Target, the chemotaxis protein CheW from Pseudomonas: MNMATLGHESTAHQYLTFILAGEHYAVDTLSVREILEYTRFTPVPRMPPTVRGATNLRGAVVPVIDLLARFSGERTTLGKRTCIVILDVPDEDRPQPLGVLVDAVSAVREISPHEIQPAPAFGSHLRSEFITGVVRLDDRFVTLLALDQVLDLETLGTSTTSDVGRTVRP

Starting design, a 72-residue minibinder: NNHSKKEALKEFLRGALILIKLFRKHLGEKFEEIAKEFEEEAEEMYENADEFESADEFIEDLFEAQEYYYNQ

Backbone model:
């Protein structure tokens, strides 16, 4: 017996929406452990802008990652609405908490799989492997993030500009 | 209680190893020896809960070491 036999379409998921430099993003709330309204973290000197530092979360060491820097190379400006969103990132079948800095948390929204469109092939500032899809909410496009790609520890803090033989860079 | 403490120590260890990995990738060879020392320290603290150093102290010590070796 499958849950699908209950007469409902595929289960919609709840997404946490947030803002980075005026653009809207979302992650599945199942990945969200908690949200820290602007909190202290110990900044780390001399690291790429993506790696901002670490915080002590009830005895755990939680690295703090700057998502805007991951996307654009420029660090988040800390402000009154800045939050650290603690995400569970899979690590050998066990979640590992990582904190990500966001400019503001907006809302939790229910999004059905049928509402999700593929990432546009053209016109996105964000690398396509970071995007699982796009949805239109309240007359705004919201980009759904592929956390396994965005928070891939092997590529955090590195420049990942595609170098496919083009020598002209703007 | 012992079960609960063990889980907290696992998250400490994993977080510490992630930070050290990121520092190792950024600083390369000059951080390698101190990275191994911090990895061993984190693993020993996990195995030896009685001498658990607070996460704050571990973070501060690791970051100080990272800055020192960056300047070498």
């Amino acid at each position: 017996m499958n849950m699908a036999t209950l007469g409902h379409e595929s289960t919609a998921h709840q997404y946490l929406t947030f803002i980075l430099a005026g653009e809207h993003y979302a992650v599945d709330t199942l990945s969200v452990r908690e949200i820290l309204e602007y909190t202290r973290f110990t900044p780390v000197p001399r690291m790429p802008p993506t790696v901002r530092g670490a915080t002590n979360l009830r005895g755990a060491v939680v690295p703090v990652i700057d998502l805007l820097a991951r996307f654009s190379g420029e660090r988040t400006t800390l402000g009154k609405r800045t939050c650290i969103v603690i995400l569970d990132v899979p690590d050998e079948d066990r979640p590992q908490p990582l904190g990500v800095l966001v400019d503001a948390v907006s809302a939790v929204r229910e999004i059905s799989p049928h509402e999700i469109q593929p990432a546009p092939a053209f016109g996105s500032h964000l690398r396509s492997e970071f995007i699982t899809g796009v949805v239109r909410l309240d007359d705004r496009f919201v980009t759904l993030l592929a956390l396994d790609q965005v928070l891939d520890l092997e590529t955090l803090g590195t420049s990942t500009t595609s170098d496919v033989g083009r020598t002209v860079r703007p | 209680n012992n079960h609960s403490k063990k889980e907290a120590l696992k998250e400490f260890l994993r977080g510490a190893l992630i930070l050290i990995k990121l520092f190792r990738k950024h600083l390369g060879e000059k951080f390698e020896e101190i990275a191994k020392e911090f990895e061993e320290e984190a693993e020993e603290m996990y195995e030896n809960a009685d001498e658990f150093e607070s996460a704050d102290e571990f973070i501060e010590d690791l970051f100080e070491a990272q800055e020192y070796y960056y300047n070498q």

The site combined CheW strands, including Ala54, Val61 and Pro63, with loops carrying Thr42 to Pro48 and Leu153 to Thr158. The binder lay against it through helices 1 and 3. All structures and binding outcomes here are predictions, with no experiment behind them. Each mutant was compared with the template, the best design up to that point.

## Mutant 1

Together, p.Phe12Tyr, p.Phe63Ser and p.Tyr70Gly pushed predicted binding sharply downward. In the template, Phe12 rested on target Val61, Phe63 covered target Thr42 to Val44, Gly53 and Ala54, and Tyr70 lay against target Arg46. The mutant had no reliable pose. Removing two rings probably cost packing, but the substitutions could not be judged separately.

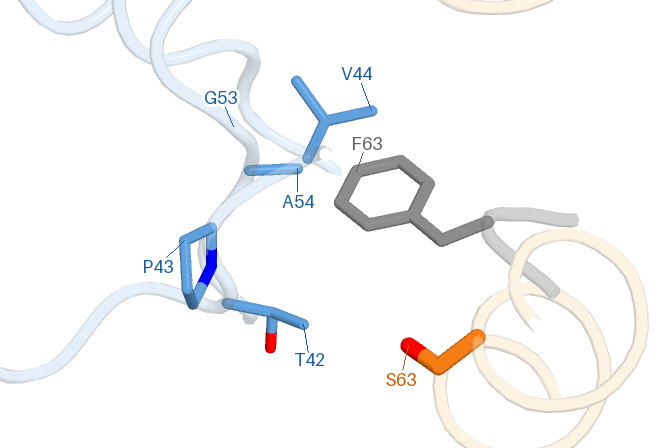
Binder p.Phe63Ser, laid onto the template's pose near target Thr42, Val44 and Ala54, with the old side chain gray, the new one orange and target residues blue. These views use one predicted model apiece and draw its polar contacts as dashes; the discussion ignores those that don't recur across predictions.

## Mutant 2

Swapped into the template, p.Phe12Arg severely impaired modelled binding. No dependable pose remained. A charged side chain was presumably a poor replacement for the ring against the target's nonpolar Val61.

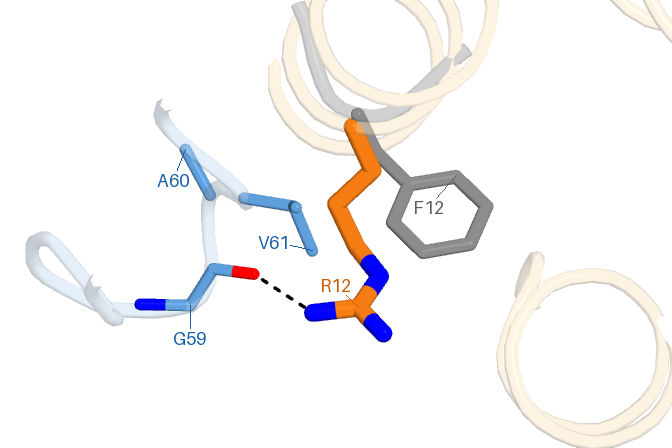
Binder p.Phe12Arg with target Gly59, Ala60 and Val61.

## Mutant 3

The combination of p.Glu11Arg, p.Leu19Met and p.Phe63Met rendered the binder far less potent in the prediction. Position 11 lost its salt bridge to target Arg33, position 19 let go of target Val61, and Met63 kept only target Thr42. Charge pairing and packing were both disturbed, and either may have mattered.

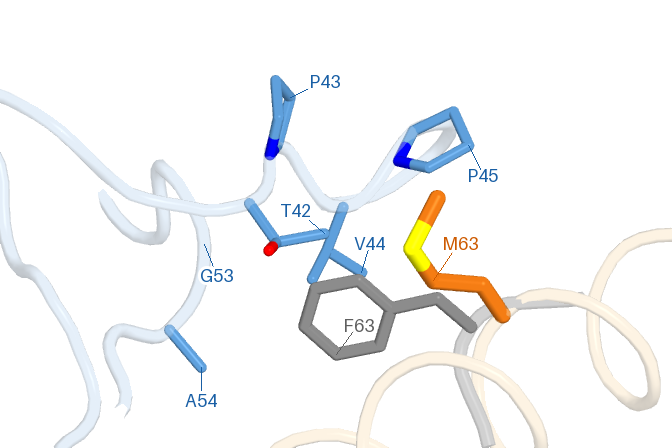
Binder p.Phe63Met with target Thr42, Val44 and Ala54.

## Mutant 4

In silico, p.Leu9Lys with p.Gln66Tyr raised affinity, and this mutant became the template. Position 9, in helix 1, made no lasting target contact before or after. In helix 3, Tyr66 gave up glutamine's hydrogen bond to the target's Pro45 backbone, kept the one to Arg46, and added packing on Val44 and Arg46 to that on Met47. A ring that also hydrogen-bonds plausibly suited this loop, though it was not tested alone.

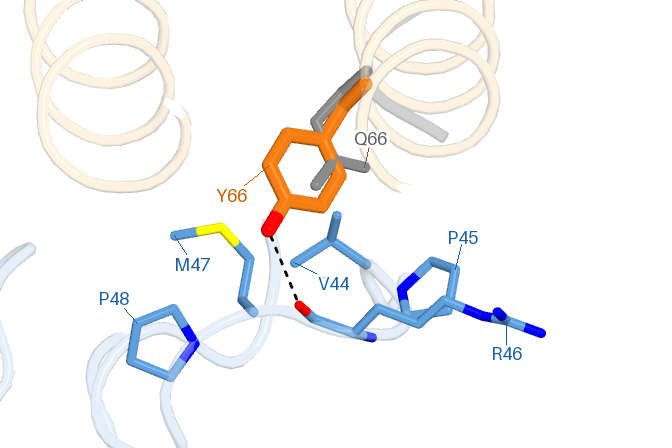
Binder p.Gln66Tyr with target Val44, Arg46 and Met47.

## Mutant 5

Basically, p.Phe63Ile left predicted binding where it was, and the template stayed. Isoleucine held target Thr42 and Val44 while losing Pro43, Gly53 and Ala54. A smaller, branched hydrophobic side chain apparently covered enough of this patch.

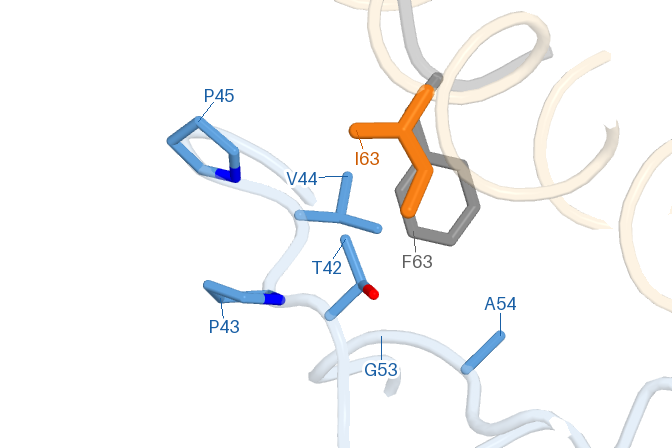
Binder p.Phe63Ile with target Thr42, Val44 and Ala54.

## Mutant 6

Introduced together, p.Glu7Gln, p.Phe12His and p.Arg14Gln greatly impaired computed binding. Position 7 stayed clear of the target. His12 kept target Val61, bonded to its backbone and added Ala60, while Gln14 still lay on target Arg94 without the like-charge repulsion. These contacts looked favorable and did not explain the loss.

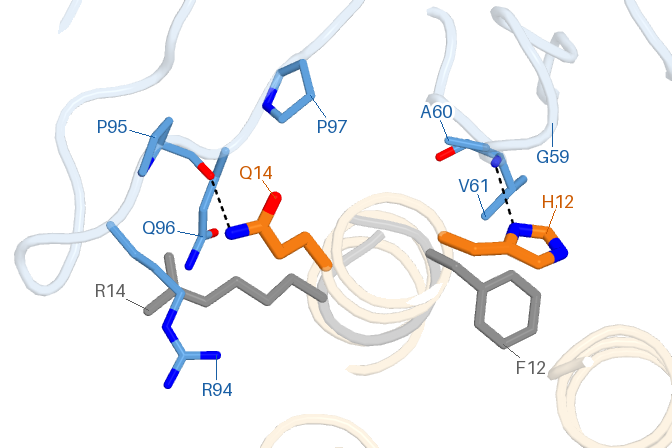
Binder p.Arg14Gln and p.Phe12His with target Ala60, Val61 and Arg94.

## Mutant 7

The single substitution p.Leu19Glu made the binder much less potent in the model. Leucine, in helix 1, had sat against target Ala54, Val61 and Pro63, whereas glutamate retained only Pro63. Placing a carboxylate on this nonpolar surface probably cost hydration with no compensating charge partner.

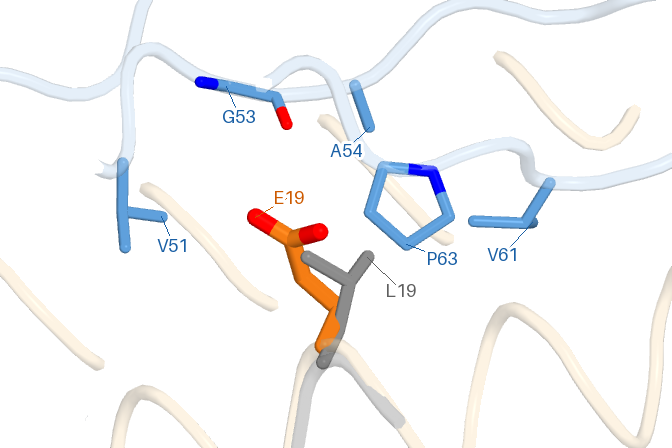
Binder p.Leu19Glu with target Ala54, Val61 and Pro63.

## Mutant 8

In silico, p.Arg14Met with p.Leu19Thr lowered affinity steeply. Met14 remained against target Arg94 and removed the like-charge pairing, but Thr19 lost target Ala54 and only grazed Val61 and Pro63. Threonine may have been too short and polar, although the paired substitutions left that uncertain.

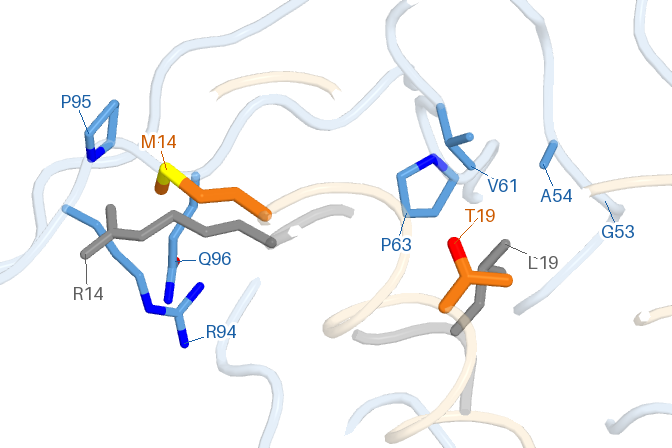
Binder p.Arg14Met and p.Leu19Thr with target Val61, Pro63 and Arg94.

## Mutant 9

On its own, p.Phe12Gln drove predicted binding far downward. The ring on target Val61 was gone, and no convincing pose emerged. Since glutamine is neutral, this template seemed to need the ring's packing and not merely an absence of charge.

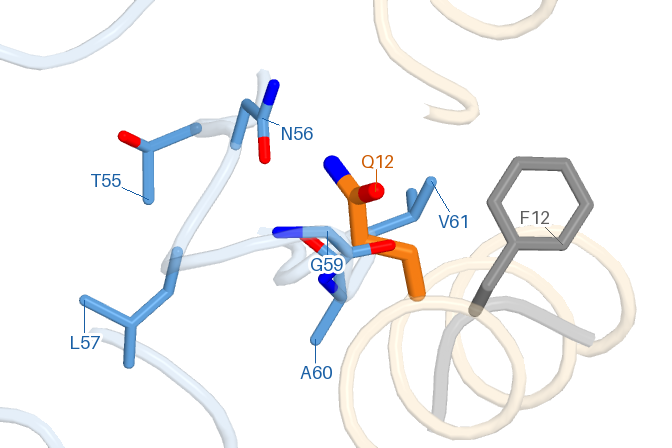
Binder p.Phe12Gln, laid onto the template's pose near target Gly59, Ala60 and Val61.

## Mutant 10

Swapped into the template, p.Ala16Leu, p.Phe52Leu and p.Phe63Glu badly impaired modelled binding. Ala16 had just brushed target Val61, and the binder's loop residue Phe52 had lain on target Arg58 and Gly59. The mutant could not be placed reliably. A charge on Phe63's largely nonpolar patch was one plausible cause.

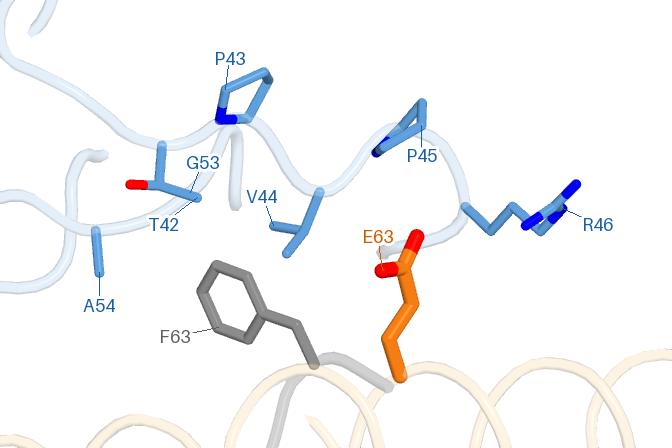
Binder p.Phe63Glu with target Thr42, Val44 and Ala54.

## Mutant 11

The pair p.Glu11Lys and p.Ile18Leu rendered the binder less potent by prediction. Leu18 preserved isoleucine's contacts with target Pro63, Gln96 and Leu153. Lys11 turned the salt bridge with target Arg33 into a like-charge encounter and lost packing on Ala60 and Pro97, making it the likelier cause.

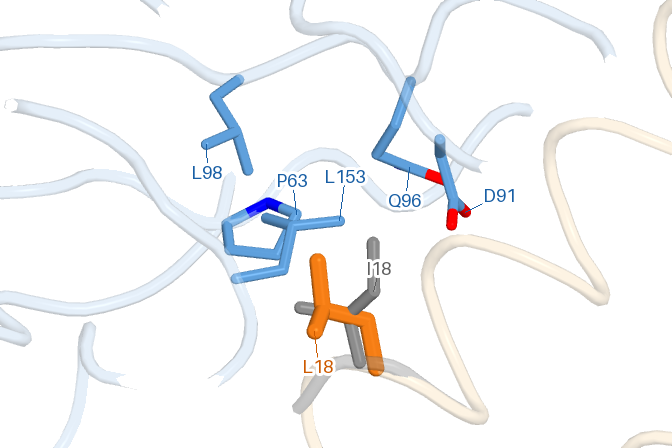
Binder p.Ile18Leu with target Pro63, Gln96 and Leu153.

## Mutant 12

In silico, p.Leu22Trp raised affinity and was carried forward. Leucine, in helix 1, had touched target Val51 and Leu156. Tryptophan kept both, extended to Pro63, Ile65 and Gly157, and hydrogen-bonded to the Leu153 backbone. The indole appeared to fill a hydrophobic recess while finding a partner for its NH.

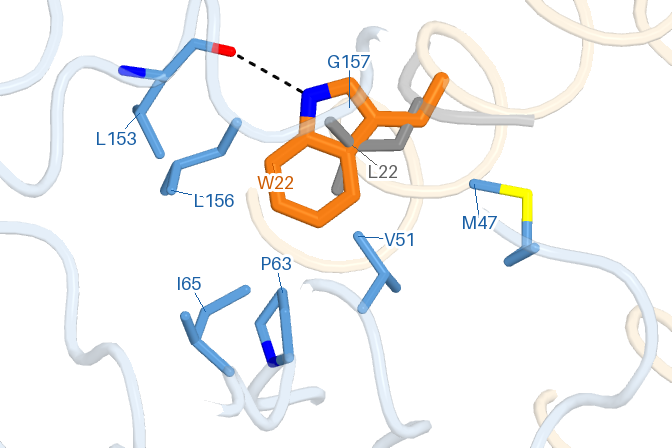
Binder p.Leu22Trp with target Val51, Pro63, Ile65, Leu153 and Leu156.

## Mutant 13

Together, p.Gly15Met and p.Ile59Ser sent predicted binding a long way down. Met15 packed on target Pro63, Gln96 and Leu153, where glycine had made little contact, but binder Ile18 lost target Gln96. Ser59 abandoned target Thr42, Ala54 and Thr55 and scarcely reached Val61. Crowding at position 15 or a gap at 59 could have been responsible.

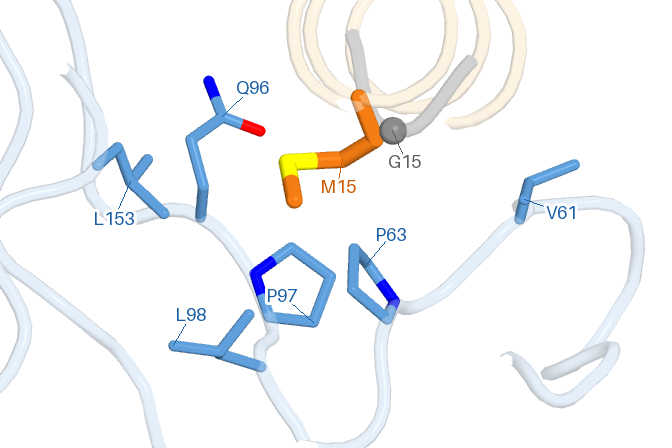
Binder p.Gly15Met with target Pro63, Gln96 and Leu153.

## Mutant 14

Added to the template, p.Leu13Phe, p.Glu29Gly and p.Phe31Asn boosted computed binding, and all were kept. Phe13 reached target Val61, where leucine had made no steady contact, while positions 29 and 31 stayed off the interface. Binder Phe12 gained target Gly59 and Ala60, and binder Glu11 switched its salt bridge from target Arg33 to Arg94. The new ring may have helped, but indirect effects of the other substitutions could not be excluded.

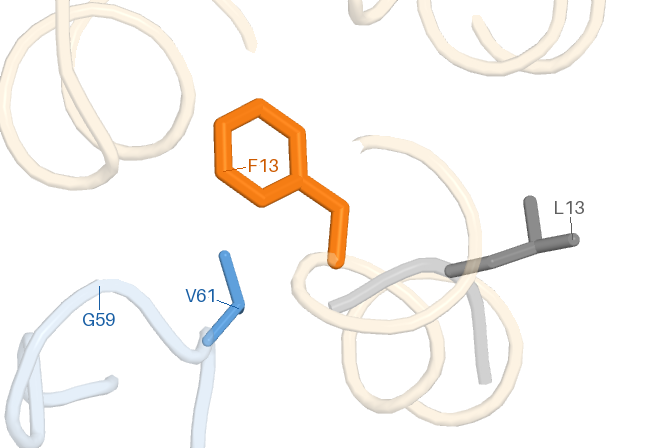
Binder p.Leu13Phe with target Gly59 and Val61.

## Mutant 15

Combining p.Phe12Gln and p.Leu19Trp left the binder less potent in the model. Gln12 lost target Ala60 but bonded to the Arg58 backbone. Trp19 spread from target Pro63 to Val44, Val51, Gly53 and Ala54. Unlike mutant 9, this one held a pose, perhaps through Trp19 or the newer template. Tryptophan's own effect remained unknown.

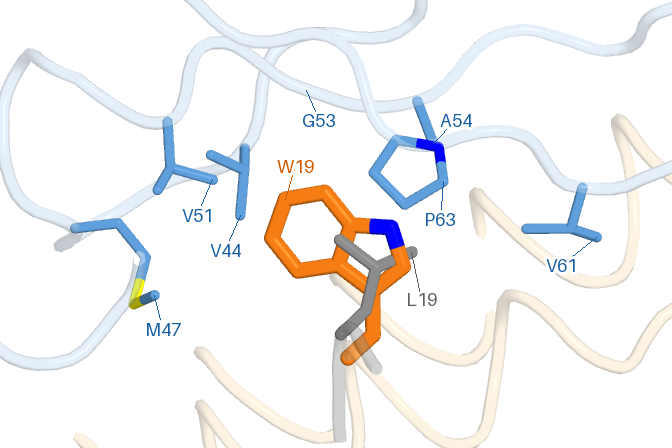
Binder p.Leu19Trp with target Val44, Val51, Ala54 and Pro63.

## Mutant 16

In silico, p.Phe13Tyr, p.Ala55Met and p.Tyr66Phe lowered affinity. Tyr13 barely met target Val61, while Met55 added target Ala60 and Val61 to alanine's contacts. Phe66 packed as tyrosine had but lost the hydrogen bond to the target's Arg46 backbone. That fitted a role for the hydroxyl without isolating it.

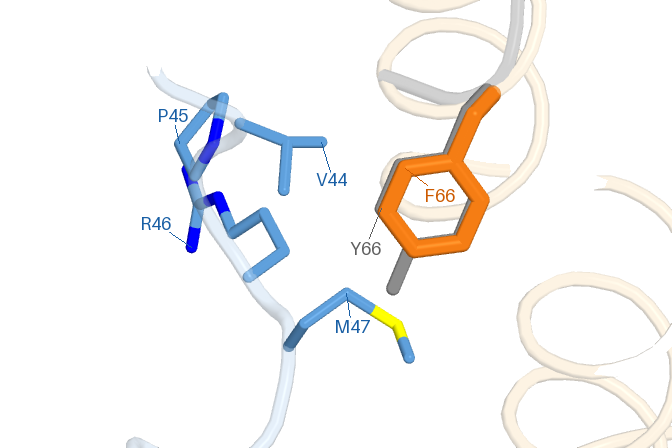
Binder p.Tyr66Phe with target Val44, Arg46 and Met47.

## Mutant 17

Jointly, p.Lys25Arg, p.Ile59Lys and p.Phe63Asp pushed predicted binding steeply downward, leaving no trustworthy pose. Lys25 had bonded to the target's Glu154 backbone. The other substitutions put charges where helix 3 had covered target Thr42 and Ala54, which probably mattered more than the conservative change at 25.

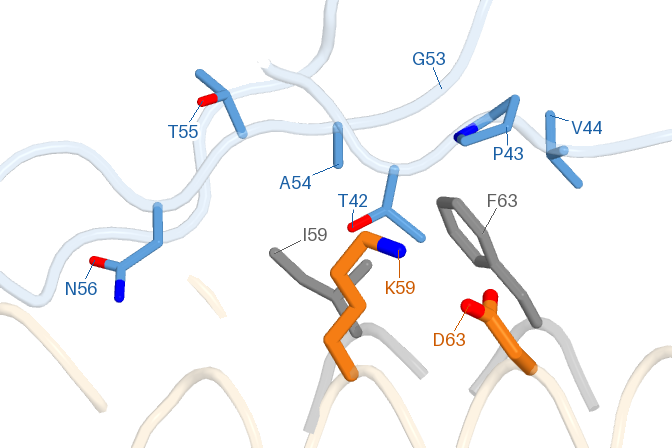
Binder p.Phe63Asp and p.Ile59Lys, laid onto the template's pose near target Thr42, Val44 and Ala54.

## The resulting design

Mutant 14 was the best overall, with a confidently modelled interface and far better predicted binding than the start. It carried p.Leu9Lys, p.Leu13Phe, p.Leu22Trp, p.Glu29Gly, p.Phe31Asn and p.Gln66Tyr.

Final sequence: NNHSKKEAKKEFFRGALILIKWFRKHLGGKNEEIAKEFEEEAEEMYENADEFESADEFIEDLFEAYEYYYNQ

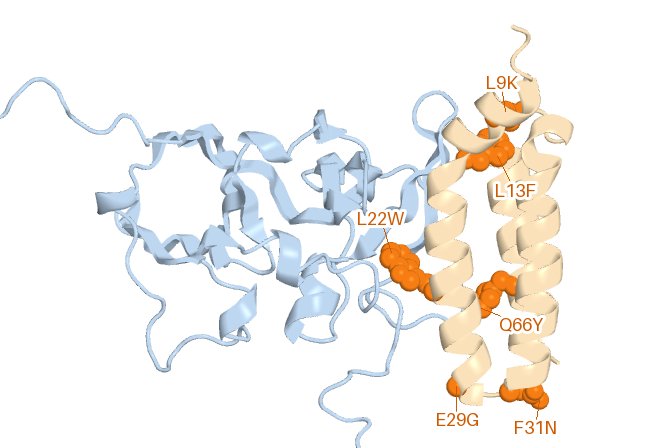
The final complex, with the target pale blue, the binder pale orange and side chains that differ from the start as orange spheres.

The predictions favored a hydrophobic binder face with polar groups placed to meet the target's backbone. Single substitutions gave the firmest evidence: phenylalanine at 12 beside target Val61, leucine over glutamate at 19 on target Pro63, tryptophan at 22 among target Val51, Ile65 and Leu156, and either phenylalanine or isoleucine at 63 over target Thr42 and Val44. Combined substitutions more tentatively supported glutamate at 11 near the target's arginines, phenylalanine at 13, isoleucine at 59, and tyrosine at 66 against target Arg46.

The predictions disfavored charged or small polar side chains at 12, 19, 59 and 63, and positive charge at 11, though several of these appeared only in combinations. Extra contacts did not ensure better predicted binding when the same mutant also replaced one of these hydrophobic anchors with a polar residue.